# Binder variants against a SnoaL-like domain-containing protein

The target was a SnoaL-like domain-containing protein.

Target sequence: MEYRNRPETVVQRQLDAYNARDLDAWIATYAPDAKQYLFPGTLLAEGVEQIRARSVARFQEPNLHAALLKRTVIGDIVIDHERVTRTFSEGTGTLEMMATYRVVSGAIAEASFVFGPPVLDTTL

Starting minibinder sequence: MSEEELREVAVLISDAGLEKFKEEKVEWDPNNAFEGYIEFVSDYGFELLKEKGFSEEEAEEAIEFYRIFISVFEYAK

Structure prediction before any mutation:
């Protein structure tokens, strides 16, 4: 397997693109027929067209940032524990999440998300 | 409309909305960036769907689904 196609390298490239708010680079890490799920199995998006369309609005947020807290790699599975900064309707805040990725042939084939509760910035 | 049709229309709205947003060079408030963007795309998308022959009821349904499709709290990544 080429070094750049290792599961953890692909997922890191995805995270770097996310934090740069580079939607084209971000979507390029996904397989054309990739699927995104909300744990335990609710389909969020199927195929890169839907994945892109679902994400465009979020990528417009100037504060968008995913801090990687821990990564676990098991074969072709990468599990990222992140703290994500978002601009919620109630204000800026963070949430923790787990993203489980299955990487096949150098691209993310599936992603499954578990979200913790949002924590709003409390500064008045 | 079926869920498959709603997803297809949501993609149409998202793509067209982004292109329109870039074309108009809309300035946005960092403190309301997400909601401001969604309101812009929703307003434009609604009118676009009516121009494409969707009924007002169908356009309203599609915009409601679009907002769920890109939901803030349950779909953070």
């Amino acid at each position: 397997m080429e070094y750049r196609n290792r599961p953890e390298t692909v997922v890191q490239r995805q995270l770097d693109a996310y934090n740069a708010r580079d939607l084209d680079a971000w979507i390029a890490t996904y397989a054309p027929d990739a699927k995104q799920y909300l744990f335990p199995g609710t389909l969020l998006a199927e195929g890169v067209e839907q994945i892109r369309a679902r994400s465009v609005a979020r990528f417009q947020e100037p504060n968008l940032h995913a801090a990687l807290l821990k990564r676990t790699v098991i074969g072709d599975i990468v599990i990222d524990h992140e703290r994500v900064t978002r601009t919620f309707s109630e204000g800026t805040g963070t949430l923790e999440m787990m993203a489980t990725y299955r990487v096949v042939s150098g691209a993310i084939a599936e992603a499954s998300f578990v979200f913790g509760p949002p924590v709003l910035d409390t500064t008045l | 409309m079926s869920e498959e049709e709603l997803r297809e229309v949501a993609v149409l709205i998202s793509d067209a909305g982004l292109e329109k947003f870039k074309e108009e060079k809309v300035e946005w408030d960092p403190n309301n960036a997400f909601e401001g963007y969604i309101e812009f795309v929703s307003d434009y998308g609604f009118e676009l769907l009516k121009e494409k022959g969707f009924s007002e009821e169908e356009a309203e349904e599609a915009i409601e689904f679009y907002r769920i499709f890109i939901s803030v709290f349950e779909y953070a990544k």

All structures here, and the binding outcomes judged from them, were computed rather than measured.

## The binder's tail and helices 1 and 3

With V72Y+Y75I, binding to the target was predicted to be poorer than for the starting design, the initial baseline. Both positions lay in the binder's C-terminal tail, where V72 had no consistent partner and Y75 only grazed target R86 and F115. The mutant could not be placed reliably on the target, so neither edit could be singled out.

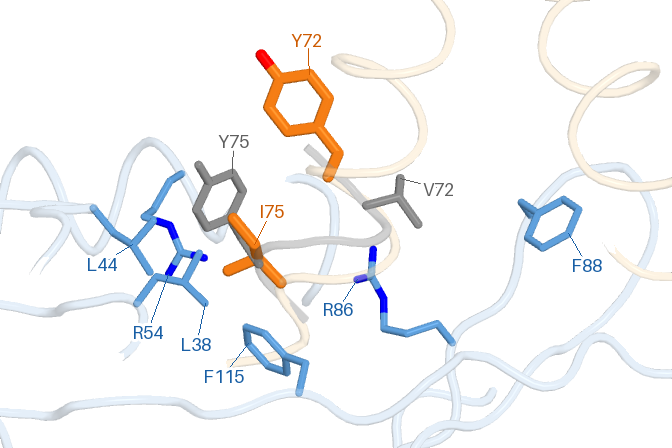
V72Y+Y75I near target L38, L44, R86 and F115, with old side chains gray, new ones orange and target residues blue. Throughout, dashed lines are the polar contacts of just the one model drawn; some don't hold up in repeat predictions, and the text doesn't count them.

Modelling F69Y gave impaired binding. In binder helix 3, F69 had rested against target Q50, A53 and R54, whereas the mutant had no dependable placement. Tyrosine adds only a hydroxyl, which suggested that the site had little room for it or no partner to satisfy it.

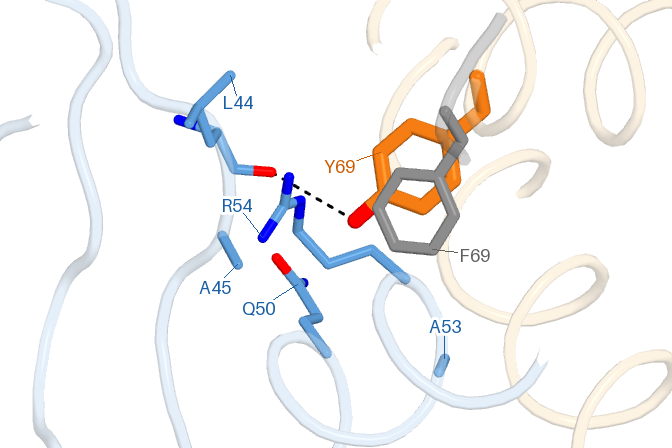
F69Y beside target Q50, A53 and R54.

The predicted interaction suffered with V11L+F73L. V11, in binder helix 1, had fitted against target E49, Q50 and A53, while F73 in the tail had no stable contact. The longer leucine may have crowded position 11, but the mutant's position was uncertain and the edits were not separated.

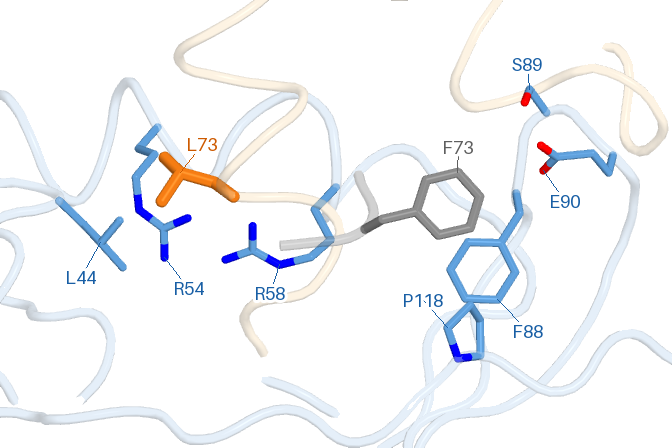
F73L, with the mutant laid onto the earlier pose, near target R54, R58 and F88.

With F69G, binding was expected to be far poorer. Glycine removed the ring that had covered target Q50, A53 and R54, and no convincing complex emerged. Lost packing was a likely cause, perhaps compounded by glycine's tendency to destabilize helices.

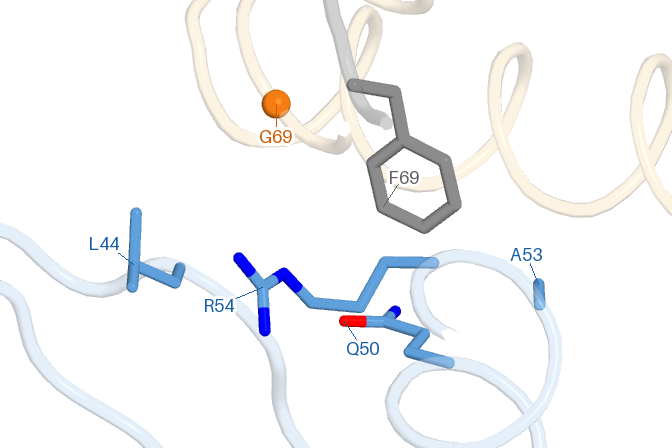
F69G beside target L44, Q50, A53 and R54.

The model indicated impaired binding for S14I. In binder helix 1, S14 had touched target A53 and hydrogen-bonded to its backbone. Isoleucine is bulkier and has no hydroxyl, so it plausibly disrupted this close approach, although its own contacts could not be established.

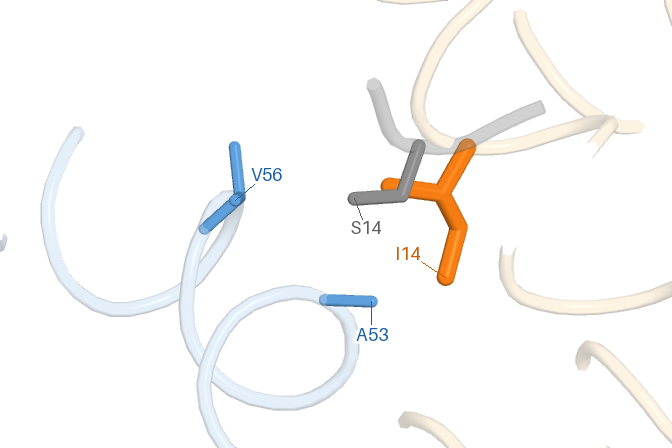
S14I next to target A53 and V56.

The computed interaction suffered greatly with V11M+Y75F. Methionine replaced the compact valine facing target E49, Q50 and A53, and binder position 75 lost its hydroxyl near target R86 and F115. No trustworthy arrangement resulted. Both mutants that lengthened residue 11 fared badly, hinting at limited space, but each carried a second edit.

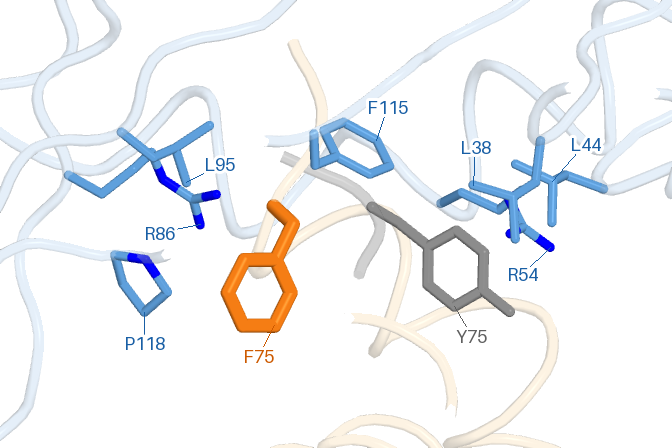
Y75F near target R86, L95, F115 and P118.

With I70V, predicted binding was better, and this mutant replaced the starting design as the baseline. In binder helix 3, I70 had pressed against target R54; the shorter valine lightly brushed target A53, R54 and R58. Trimming one carbon may have let the helix settle more comfortably, though the contacts alone did not explain the gain.

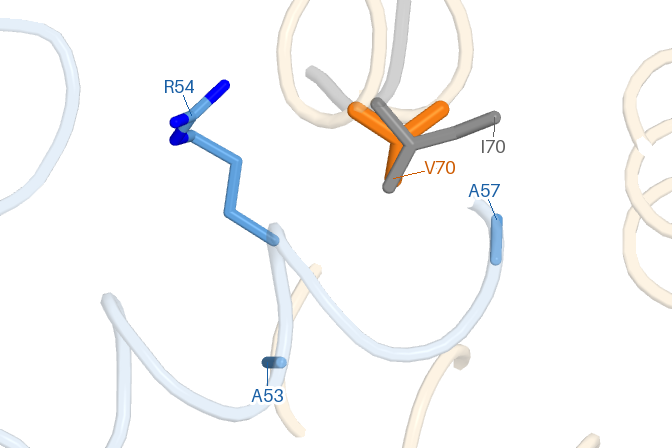
I70V facing target A53, R54 and A57.

Modelling F73M left binding essentially unaltered. Neither phenylalanine nor methionine held a lasting contact from this tail position, so there was apparently little to lose or gain. The baseline kept F73.

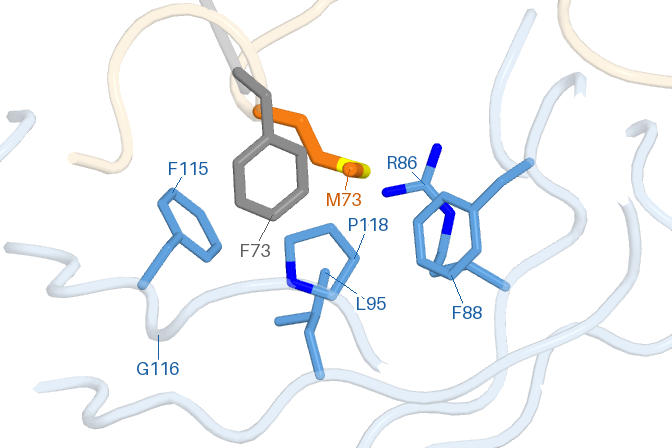
F73M near target F88, L95 and F115.

The predicted interaction was largely unaffected by Y75V, which was not kept. Binder Y75 had only skimmed target P118, and valine found no regular partner. Binder F73 gained packing against target F88, a reminder that a new contact need not bring a net benefit.

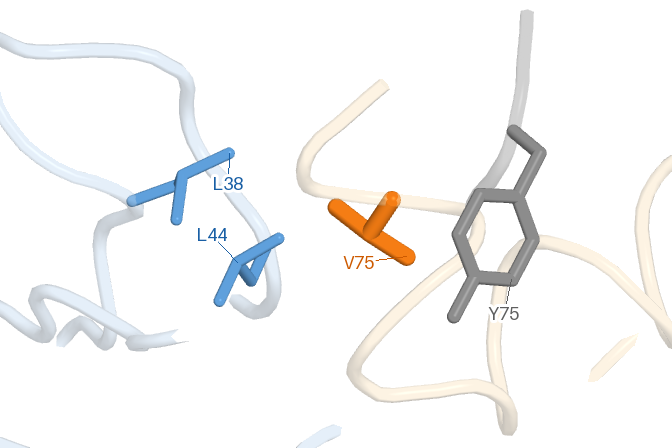
Y75V, with the old binder laid onto the new pose, near target L38 and L44.

With F73W, binding was expected to be comparable. The larger tryptophan just reached target R86 and F88, where phenylalanine had made no steady contact. Such a glancing touch probably buried too little surface to matter, and the baseline stood.

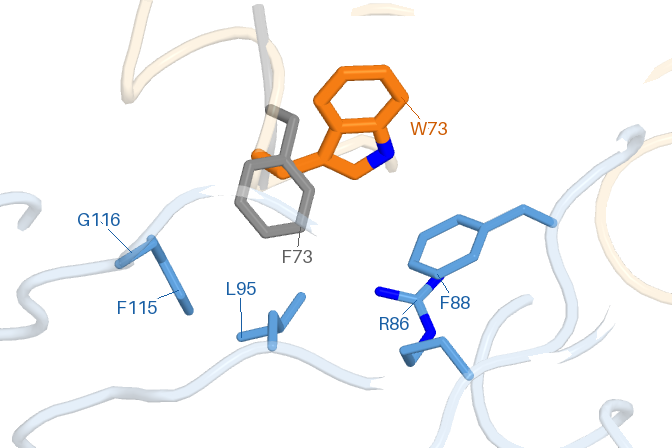
F73W near target R86, F88 and L95.

## The patch around target V56 and Q60

The model gave much the same binding for L18I, and the edit was not carried forward. From binder helix 1, both leucine and isoleucine lay against target V56. This hydrophobic contact seemed indifferent to where the side chain branched.

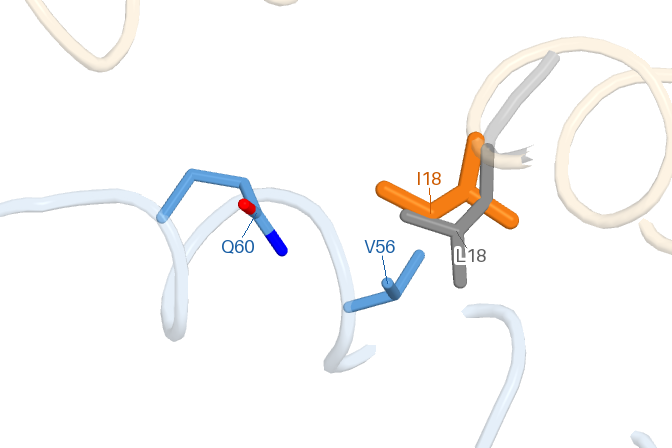
L18I beside target V56 and Q60.

The predicted interaction benefited greatly from W28L, which joined I70V in the baseline. In the loop between binder helices 1 and 2, tryptophan and leucine alike only grazed target Q60, so direct contacts did not account for the effect. Removing the bulky ring may have let the binder seat differently. Consistent with that idea, binder V72 and F73 now packed against the target.

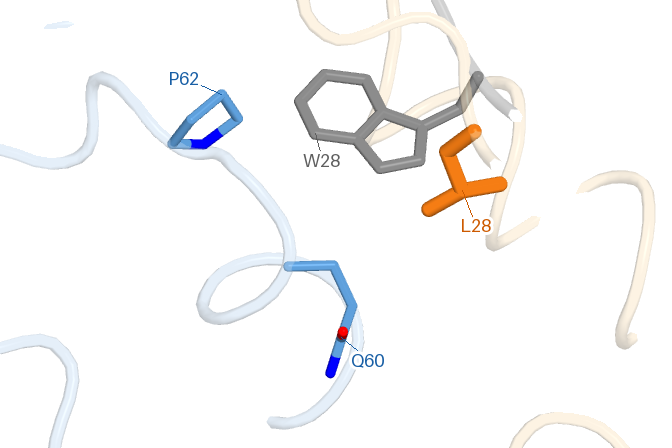
W28L near target Q60 and P62.

## The tail against the target's strands

With V72Y+F73P, modelled binding was better, and both edits entered the baseline. Binder V72 had contacted target L44 and F115; Y72 lay against target L38 and L44 and hydrogen-bonded through its backbone to target R54. Binder F73 had met target F88, L95 and F115, whereas P73 sat on target L38, L44 and F115.

Proline restricts the backbone and may have held the tail against this hydrophobic surface, but neither edit was tested alone. V72Y had also appeared in a poorer mutant with Y75I, so its value may have depended on the surrounding sequence.

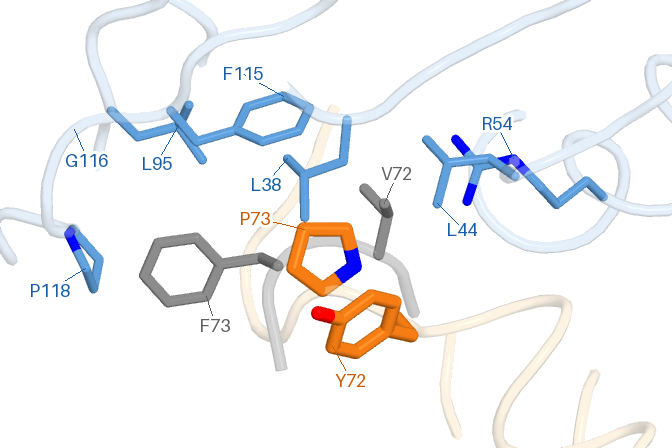
V72Y+F73P among target L38, L44, R54 and F115.

Modelling Y75H showed no real change in binding. Binder Y75 now rested on target F88 and P118. Histidine kept both contacts, reached target L95 and made a backbone hydrogen bond to target R86. Elsewhere, binder A33 met target E61, and the backbone of binder A76 bonded to target R58. These additions brought no clear advantage, and Y75 stayed.

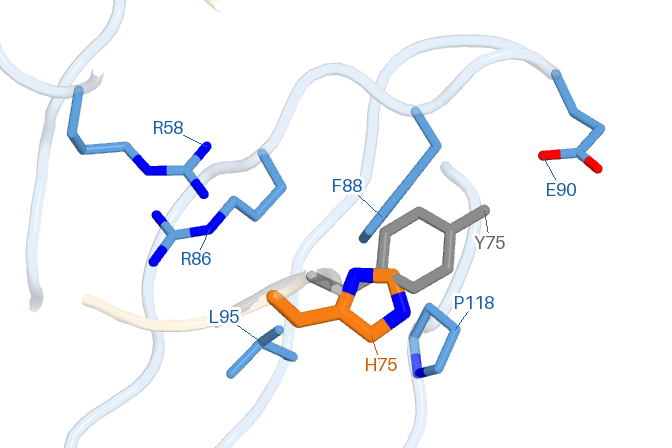
Y75H among target R86, F88, L95 and P118.

The computed interaction suffered with A76R. Binder A76 had nestled against target F115, with its backbone hydrogen-bonded to target R86, and arginine kept neither contact. Binder Y75 also left target F88, and binder R7 lost its bond to the backbone of target L44. A long, positive side chain probably suited this site near a target arginine poorly.

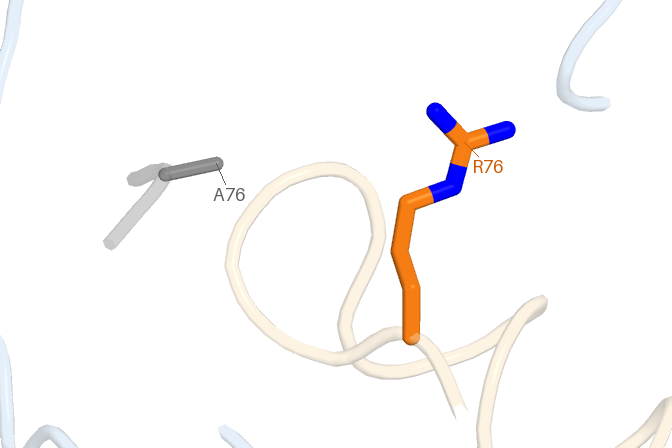
A76R, with the old binder laid onto the new pose and no target residue close enough to draw.

With A76I, binding was predicted to be comparable, and the baseline kept alanine. Isoleucine also gave up the contacts with target R86 and F115, while binder Y75 shifted from target F88 to F115. Losing alanine's contacts was therefore tolerable here, suggesting that arginine's charge or wider disturbance had been the problem.

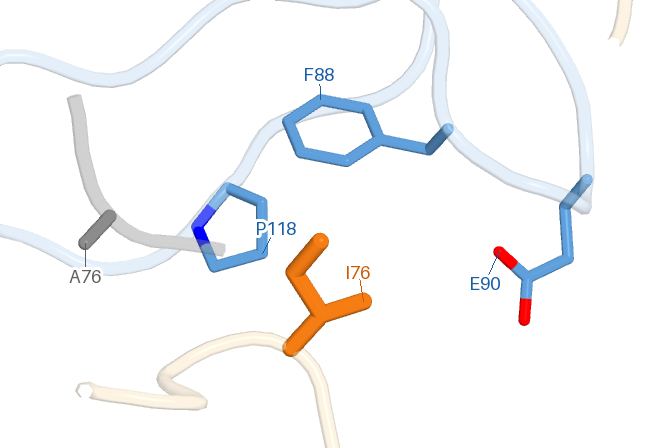
A76I, with the old binder laid onto the new pose, near target F88, E90 and P118.

## The target's helical face and the site around E82

The model indicated impaired binding for F34L+K77I. In binder helix 2, leucine preserved phenylalanine's contacts with target A57, R58 and E61. Binder K77 had formed a salt bridge with target E82, lain against target Y18 and M97, and bonded through its backbone to target R58. Isoleucine merely brushed target R58 and R86. Losing the lysine was the likelier cause, although the pairing left that unproven.

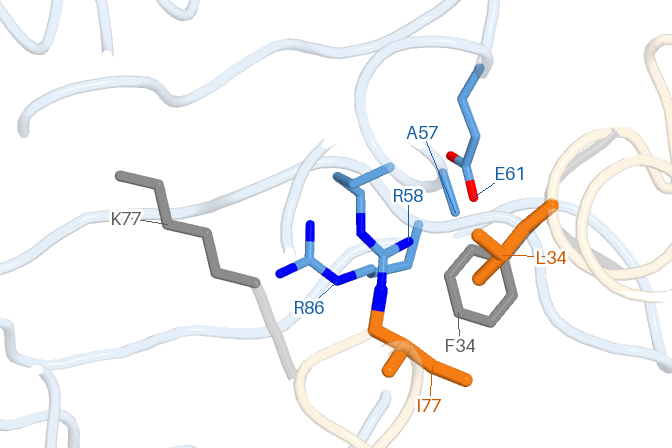
F34L+K77I, with the old binder laid onto the new pose, near target A57, R58, E61 and R86.

The predicted interaction was about the same with F69M, which was not adopted. Binder F69 had spanned target Q50, A53 and R54; methionine retained only A53, and binder R7 lost its bond to the backbone of target L43. Beside the tyrosine and glycine results, obtained on an earlier baseline, this suggested that nonpolar bulk mattered more than aromaticity.

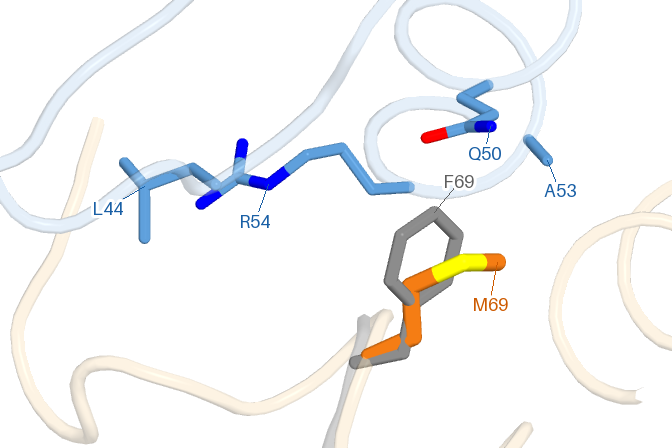
F69M beside target Q50, A53 and R54.

## What the target wants from a binder

The best design was I70V+W28L+V72Y+F73P, predicted to bind far better than the start, with a confidently modelled interface.

Final sequence: MSEEELREVAVLISDAGLEKFKEEKVELDPNNAFEGYIEFVSDYGFELLKEKGFSEEEAEEAIEFYRIFVSYPEYAK

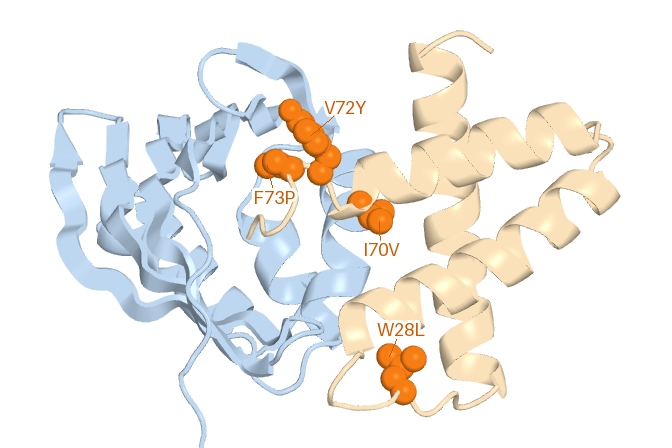
The final complex, with the target pale blue, the binder pale orange and side chains changed from the start as orange spheres.

Along the target's helix from E49 to Q60, the predictions favored a close fit: a small hydrogen-bonding serine at binder position 14, a sizeable nonpolar residue at 69 and probably a compact valine at 11. They preferred valine to isoleucine at 70 and, strongly, leucine to tryptophan at 28. Binder L18, F34, Y37 and I38 covered target V56 and A57, while binder R7 hydrogen-bonded to target L43, L44 and Q50, though positions 7, 37 and 38 were never varied.

On the target's strands, the predictions favored binder Y72 and P73 together over target L38, L44 and F115, and probably a lysine at binder position 77 to pair with target E82. Binder position 75 accepted either single edit tried, and 76 accepted alanine or isoleucine. The changes to avoid in the binder, by these predictions, were glycine or tyrosine at 69, isoleucine at 14, arginine at 76 and, less certainly, a longer side chain at 11 or loss of the lysine at 77.